A histidine on a strand, with arginines on one side and a hydrophobic patch on the other, marks this site on PTS sugar transporter subunit IIA from a Verrucomicrobiota bacterium. A 65-residue minibinder meets it mainly through its first helix.

Target sequence: MNRKAVELLRSATFISKLGAPSILDGIEKMLAAVAGNPAVLDLNSFRRAVLERQKMNPPFAPSGVAFPHARTDAVQALVVGVATLASPLPADAINIRLMFLIGIPKTATQEYLELMSFLTRNLRTPSAVEELCRITDKDQFLGALAAS

Starting binder: NMSEPDKVMEVGFGLRLFDGTGKHMTPGRAARYRASIVAMIDELPPDNRAEARRELARVDAELAR

Folding the sequences together gives this model.
């Protein structure tokens, strides 16, 4: 059942057609957009953790999705941001069109992995991702994502 | 460097990404991605490593279908 994943995404910050010249710039803009979420205890620490994780093995799906994330004590609950990009950004022979920023407290690893199972199963192909990225309304986006 | 709980989480992420999208990778990319997951699995404590290897075997079987 996808109910938990969809509930988490309903509370997520959603940005349609995010303009960014690079993946790192996109991550910074998404961090700014989630900064008001009360689960964010320390934005600078969250930012640093995400950027450090990004340097290691950048979390990109071949379908065109980036999953910038960090397990960090800088958040007290799962923090999720979703952005469709105004223009695709090339990264490692993949055109990134969709980004999920995720902050994970140590108590929410299982919730995170359930969310990832849902996302990776529903975002398997470039065409599925491209269809979703045409949707600018959050509720319609989530409905289409859950039906994928 | 990563703590043990962070490594467990990252292996879980890698396995889910591979399970969900591995059929859509080229064979070369799939092989390199799988190898990076195995490298992380080898760094886990024994119980977590055994569980991760069972999960990888299930993913491999699904992708071979």
């Amino acid at each position: 059942m996808n109910r938990k994943a969809v509930e988490l995404l309903r509370s997520a910050t959603f940005i349609s057609k995010l303009g960014a010249p690079s993946i790192l710039d996109g991550i910074e803009k998404m961090l700014a957009a989630v900064a008001g979420n009360p689960a964010v205890l320390d934005l600078n620490s969250f930012r640093r953790a995400v950027l450090e994780r990004q340097k290691m093995n950048p979390p990109f799906a071949p379908s065109g999705v980036a999953f910038p994330h960090a397990r960090t004590d800088a958040v007290q609950a799962l923090v999720v941001g979703v952005a469709t990009l105004a223009s695709p950004l090339p990264a490692d022979a993949i055109n990134i069109r969709l980004m999920f920023l995720i902050g994970i407290p140590k108590t929410a690893t299982q919730e995170y992995l359930e969310l990832m199972s849902f996302l990776t199963r529903n975002l398997r192909t470039p065409s599925a991702v491209e269809e979703l990225c045409r949707i600018t309304d959050k509720d319609q986006f989530l409905g289409a994502l859950a039906a994928s | 460097n990563m703590s043990e709980p962070d490594k467990v989480m990252e292996v879980g992420f890698g396995l889910r990404l591979f399970d969900g999208t591995g059929k859509h990778m080229t064979p070369g990319r799939a092989a390199r991605y799988r190898a990076s997951i195995v490298a992380m699995i080898d760094e886990l404590p024994p119980d977590n490593r055994a569980e991760a290897r069972r999960e990888l075997a299930r993913v491999d079987a699904e992708l071979a279908r």

All structures and outcomes here come from a structure prediction model rather than measurement, and real binding may differ. Each step makes one or more replacements in the parent, the best design so far, and is compared with it.

In the binder's first helix, M9 touches target R71, I104, T109 and Y112; E10 forms a salt bridge with target R53 and a hydrogen bond with the histidine, H69; and F13 nestles among target P59, F67, H69, Y112 and M116. Is binding gained or reduced with M9->N, E10->Q and F13->Y?

Prediction: Greatly reduced, with no reliable modelled pose. Losing a charge while making two hydrophobic side chains more polar may be responsible, but the effects cannot be separated.

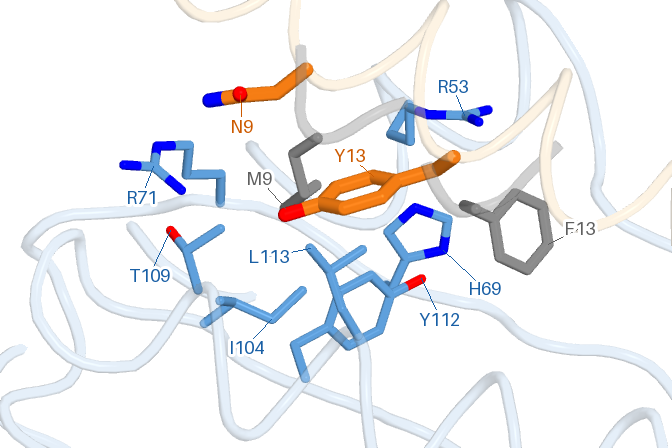
F13->Y and M9->N near target H69, R71, I104 and Y112, with old side chains gray, new ones orange and target residues blue. The close-ups each come from a single predicted structure, whose polar contacts are dashed; the discussion ignores those that don't recur across predictions.

Can you tell me whether E10->W, replacing the glutamate that pairs with target R53 and H69, affects binding?

Prediction: It seems to: computed binding weakens sharply, and the binder's placement becomes uncertain. Tryptophan cannot form the salt bridge and is probably too bulky for this polar spot.

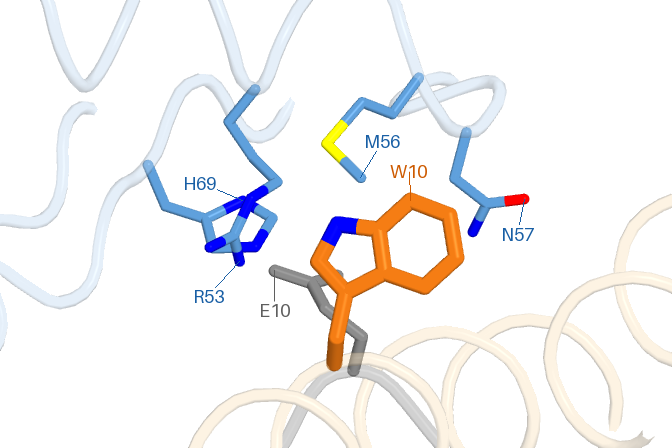
E10->W beside target R53, M56, N57 and H69.

Binder H24, at the end of the first helix, rests against R124 and T125 in a target loop. Does H24->F hurt binding?

Prediction: Yes, it is expected to hurt badly. No dependable pose emerges, so contacts cannot explain why this binder handles a nonpolar ring so poorly.

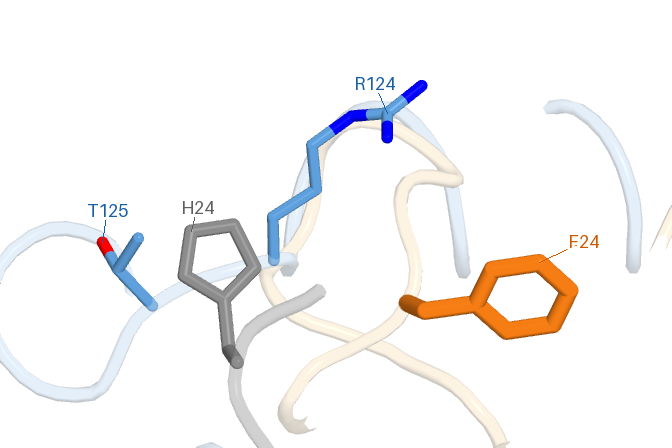
H24->F overlaid on the parent's pose, with target R124 and T125.

Would F13->K, replacing the ring seated among target P59, F67, H69, Y112 and M116, strengthen the grip?

Prediction: No, the modelled grip is far weaker, with no settled pose. Burying lysine's charge in a mostly hydrophobic pocket is likely to be costly.

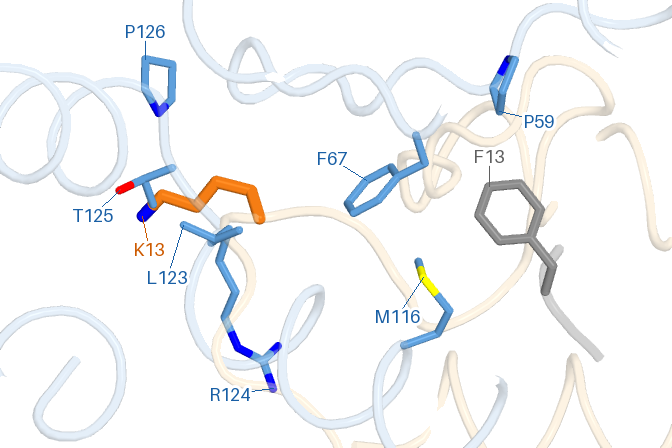
F13->K overlaid on the parent's pose, with target P59, F67 and M116.

Binder E10 pairs with target R53 and H69, binder F13 fills the pocket, and binder T21 touches target P62. How does a variant with E10->R, F13->M and T21->F fare against the parent?

Prediction: It fares worse. Binder R10 still touches target R53 but loses the salt bridge and hydrogen bond, while M13 keeps the pocket contacts except H69. Binder F21 reaches target A61, P62, T120, L123 and R124. Placing like charges together may outweigh that broader packing, though no replacement is isolated.

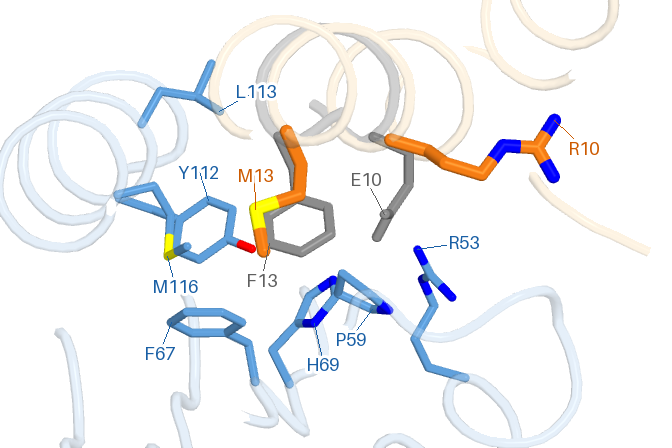
F13->M and E10->R with target R53, F67, H69, Y112 and M116.

Is binding gained or reduced with F13->R, which swaps the ring against target F67, Y112 and M116 for arginine?

Prediction: Reduced by a wide margin, and the model cannot place the binder reliably. As with lysine, a charged tip seems ill suited to these nonpolar walls.

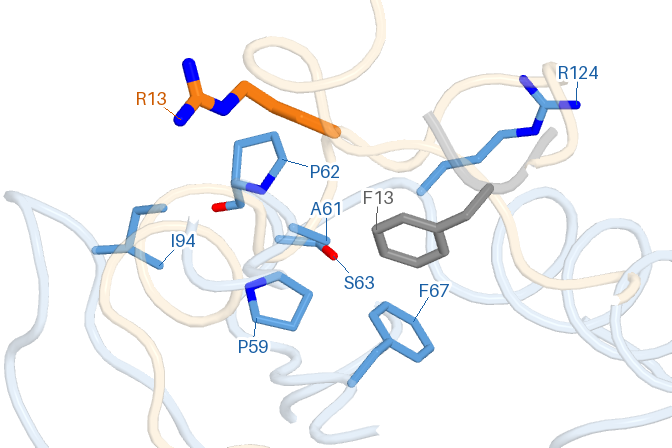
F13->R overlaid on the parent's pose, with target P59, A61, P62 and F67.

Binder N1, at the tip of the chain, has no consistent contact with the target. Does N1->S affect binding?

Prediction: It seems to: computed binding improves, and this variant becomes the parent. S1 makes no lasting contact either. Elsewhere, binder D19 gains a salt bridge with target R121, and binder H24 leaves target T125. The benefit is presumably indirect, and the contacts do not show how serine brings it about.

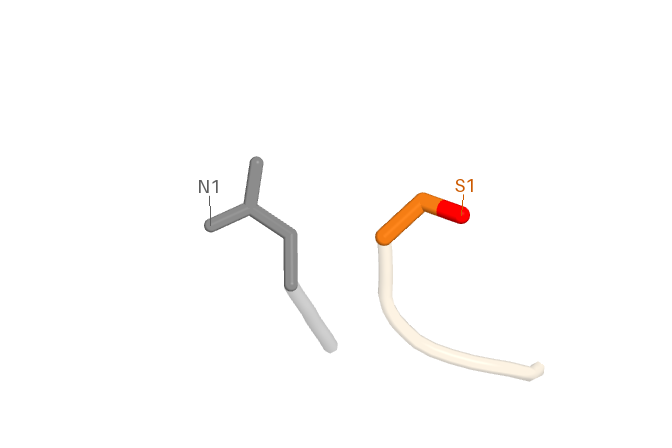
N1->S, with no target residue near enough to draw.

In this parent, binder H24 leans on target P62. Does H24->F hurt binding here?

Prediction: Yes, expected binding drops steeply, leaving no trustworthy pose to explain why. Serine at the binder's tip is not enough to make this replacement acceptable.

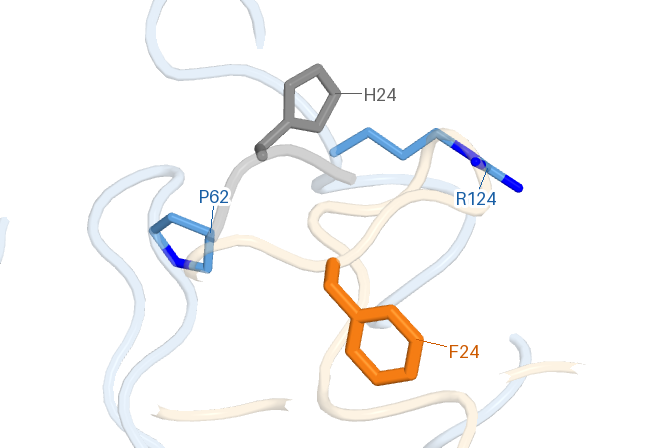
H24->F overlaid on the parent's pose, with target P62 and R124.

Binder D6, early in the first helix, lies against target R71 and forms a salt bridge with it. Would D6->N strengthen the grip?

Prediction: No, it greatly weakens the modelled grip, and the pose is unresolved. Asparagine has nearly the shape of aspartate without its charge, which suggests that the charge matters.

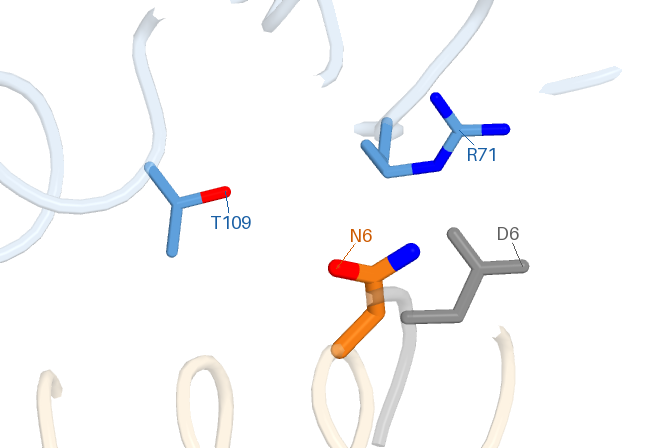
D6->N overlaid on the parent's pose, with target R71 and T109.

Binder D6 pairs with target R71, the backbone of binder G20 hydrogen-bonds to target R124, and R32 in the binder's second helix has no regular target partner. How does the variant with D6->E, G20->P and R32->Q compare with the parent?

Prediction: It fares far worse, without a convincing pose. Proline lacks the backbone hydrogen a helix needs, and the longer glutamate could misalign the salt bridge, but none of the three can be singled out.

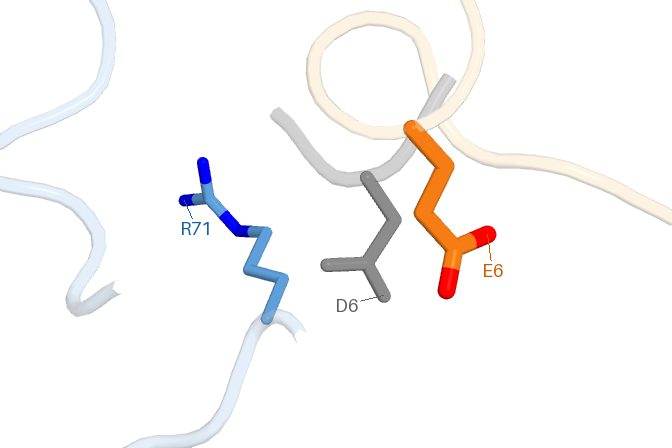
D6->E beside target R71.

Binder H24 touches target P62, Y33 in the binder's second helix touches target N57, and P45 in a binder loop makes no stable contact. Is binding gained or reduced with H24->F, Y33->L and P45->E?

Prediction: Heavily reduced, with no clear computed arrangement. H24->F alone does similar damage in this parent, so it may suffice as the cause. Its companions do not rescue it.

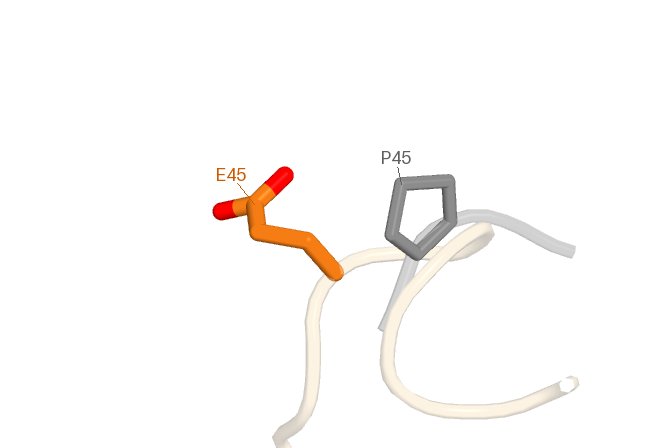
P45->E overlaid on the parent's pose, with no target residue close enough to show.

Can you tell me whether F13->H, a change of ring in the target pocket lined by F67, Y112 and M116, affects binding?

Prediction: It seems to: expected binding is much weaker, and the pose is in doubt. Histidine is aromatic but smaller and more polar, so a ring alone is apparently not enough.

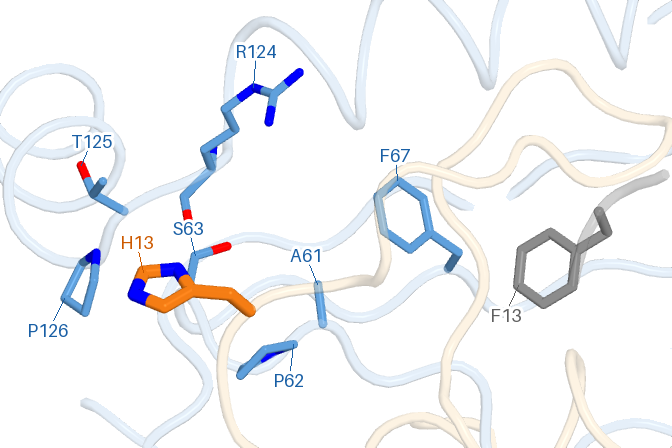
F13->H overlaid on the parent's pose, with target A61, P62 and F67.

Does D6->Y, replacing the aspartate paired with target R71, hurt binding?

Prediction: Yes, severely, and the model finds no firm placement. Tyrosine can stack against arginine, but here, like asparagine, it seems a poor substitute for a negative charge.

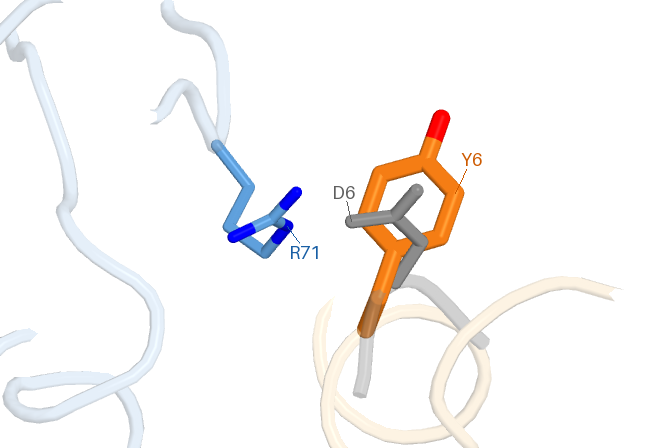
D6->Y overlaid on the parent's pose, with target R71.

Binder R16 lies along a target helix, touching L113, M116 and S117. It hydrogen-bonds to S117 and the backbone of L113, and through its own backbone to target T120. Would R16->I strengthen the grip?

Prediction: No, the computed grip is much weaker, with no credible pose. Short, nonpolar isoleucine cannot supply arginine's side-chain hydrogen bonds, a likely reason for the loss.

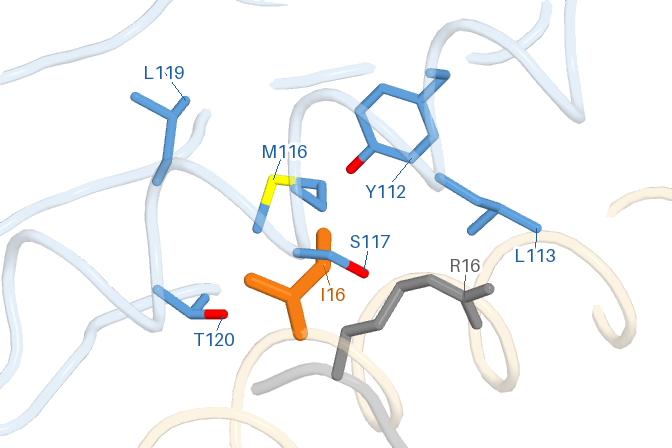
R16->I overlaid on the parent's pose, with target L113, M116, S117 and T120.

Binder H24 touches target P62, while G14 and D42, in the binder's first and second helices, have no persistent target contacts. How does the variant with G14->A, H24->F and D42->E fare against the parent?

Prediction: It fares better, and all three replacements pass into the new parent. Binder F24 settles against target R124 and T125, while A14 and E42 stay off the interface. The binder's D19 loses its salt bridge, and its D6 and R16 lose some packing. Since H24->F alone is harmful, one or both companions appear to accommodate it. Alanine may steady the helix better than glycine, but that is not tested separately.

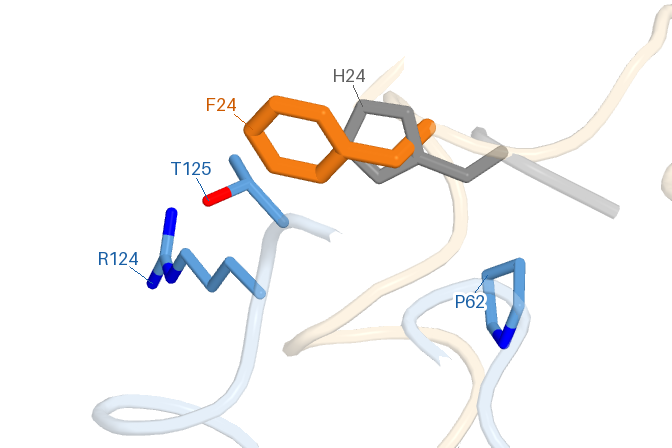
H24->F with target P62, R124 and T125.

E43, in the binder's second helix, has no sustained contact with the target. Is binding gained or reduced with E43->A?

Prediction: Neither; modelled binding is about the same, and the parent stays. Alanine also finds no target partner, consistent with a position that contributes little to the interface.

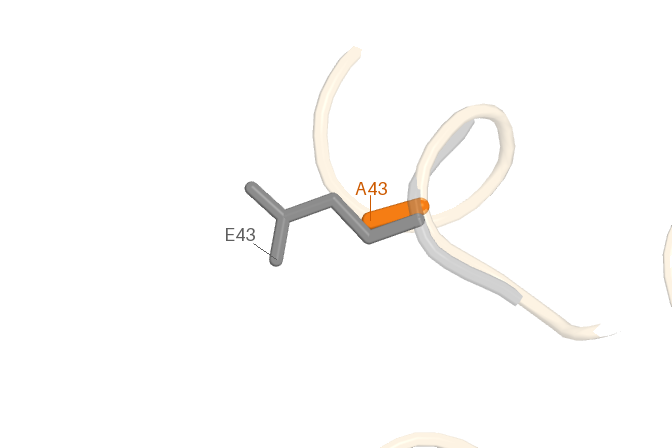
E43->A, with no target residue within drawing range.

Does E10->V, at the glutamate bonded to target R53 and H69, affect binding?

Prediction: It seems to: expected binding falls a long way, and no pose is secure. Valine is compact, so the lost acidic group, also missing with tryptophan, looks a better common explanation than bulk.

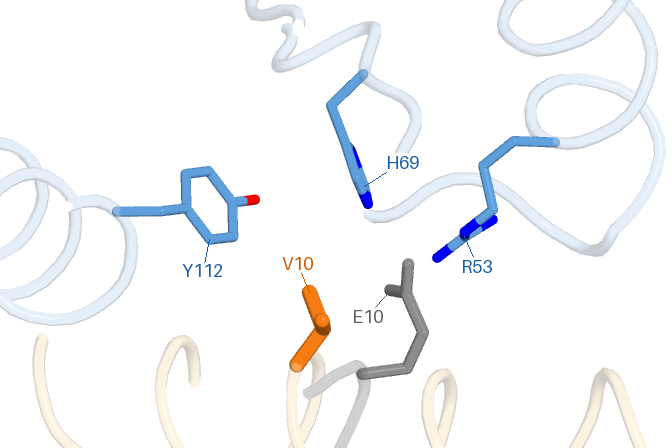
E10->V overlaid on the parent's pose, with target R53, H69 and Y112.

Binder F24 rests on target R124 and T125. Does F24->Y hurt binding?

Prediction: No, computed binding is essentially unchanged, and the parent keeps F24. Tyrosine touches the same residues, and binder R16 regains its packing against target S117. The ring probably does the work, with the hydroxyl merely tolerated.

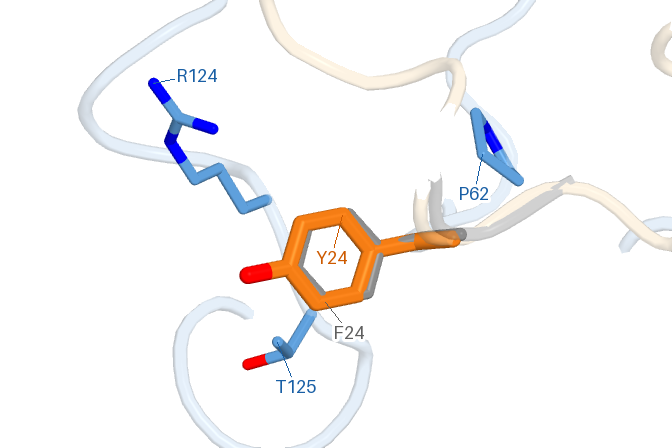
F24->Y with target P62, R124 and T125.

Binder E10 bonds to target R53 and H69, binder R16 to target L113, S117 and T120, and M25 in a binder loop touches target P62. Would E10->H, R16->E and M25->R strengthen the grip?

Prediction: No, the modelled grip weakens drastically, leaving the pose undetermined. Disturbing both polar anchors is a plausible cause, though each replacement's share is unknown.

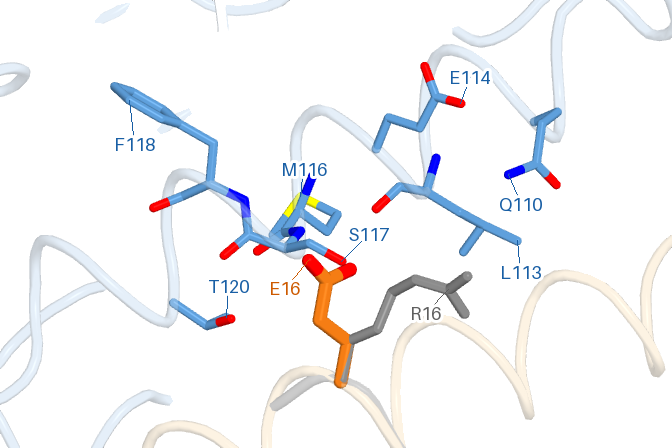
R16->E overlaid on the parent's pose, with target L113, E114, S117 and T120.

The best design overall carries N1->S, G14->A, H24->F and D42->E. It is predicted to bind far better than the starting binder, with a confidently modelled interface.

Final binder: SMSEPDKVMEVGFALRLFDGTGKFMTPGRAARYRASIVAMIEELPPDNRAEARRELARVDAELAR

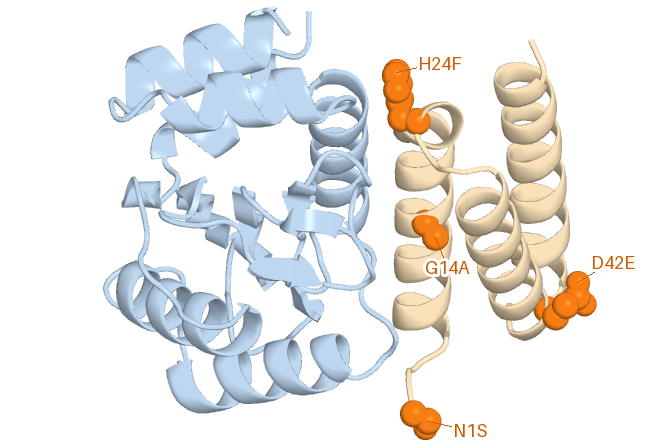
The final complex, with the target pale blue, the binder pale orange and side chains that differ from the start as orange spheres.

What does this target want from a binder?

The predictions favor a helix with a hydrophobic center and polar anchors around it. Binder F13 fills the target pocket of P59, F67, H69, Y112 and M116, flanked by the binder's nonpolar M9 and L17. Acidic binder residues D6 and E10 meet target R71 and R53, with E10 also bonding to H69, while binder R16 supplies a long hydrogen-bond donor to target L113 and S117. In the final design, binder R29 also forms a salt bridge with target D92, though no step tests it.

At binder position 24, phenylalanine or tyrosine suits target R124 and T125, but is favored only in designs that also carry A14 and E42. The predictions argue against charged residues or histidine at position 13, removing the acids at 6 and 10, and giving up arginine at 16. Less certainly, they discourage proline at 20, where the binder's backbone bonds to target R124.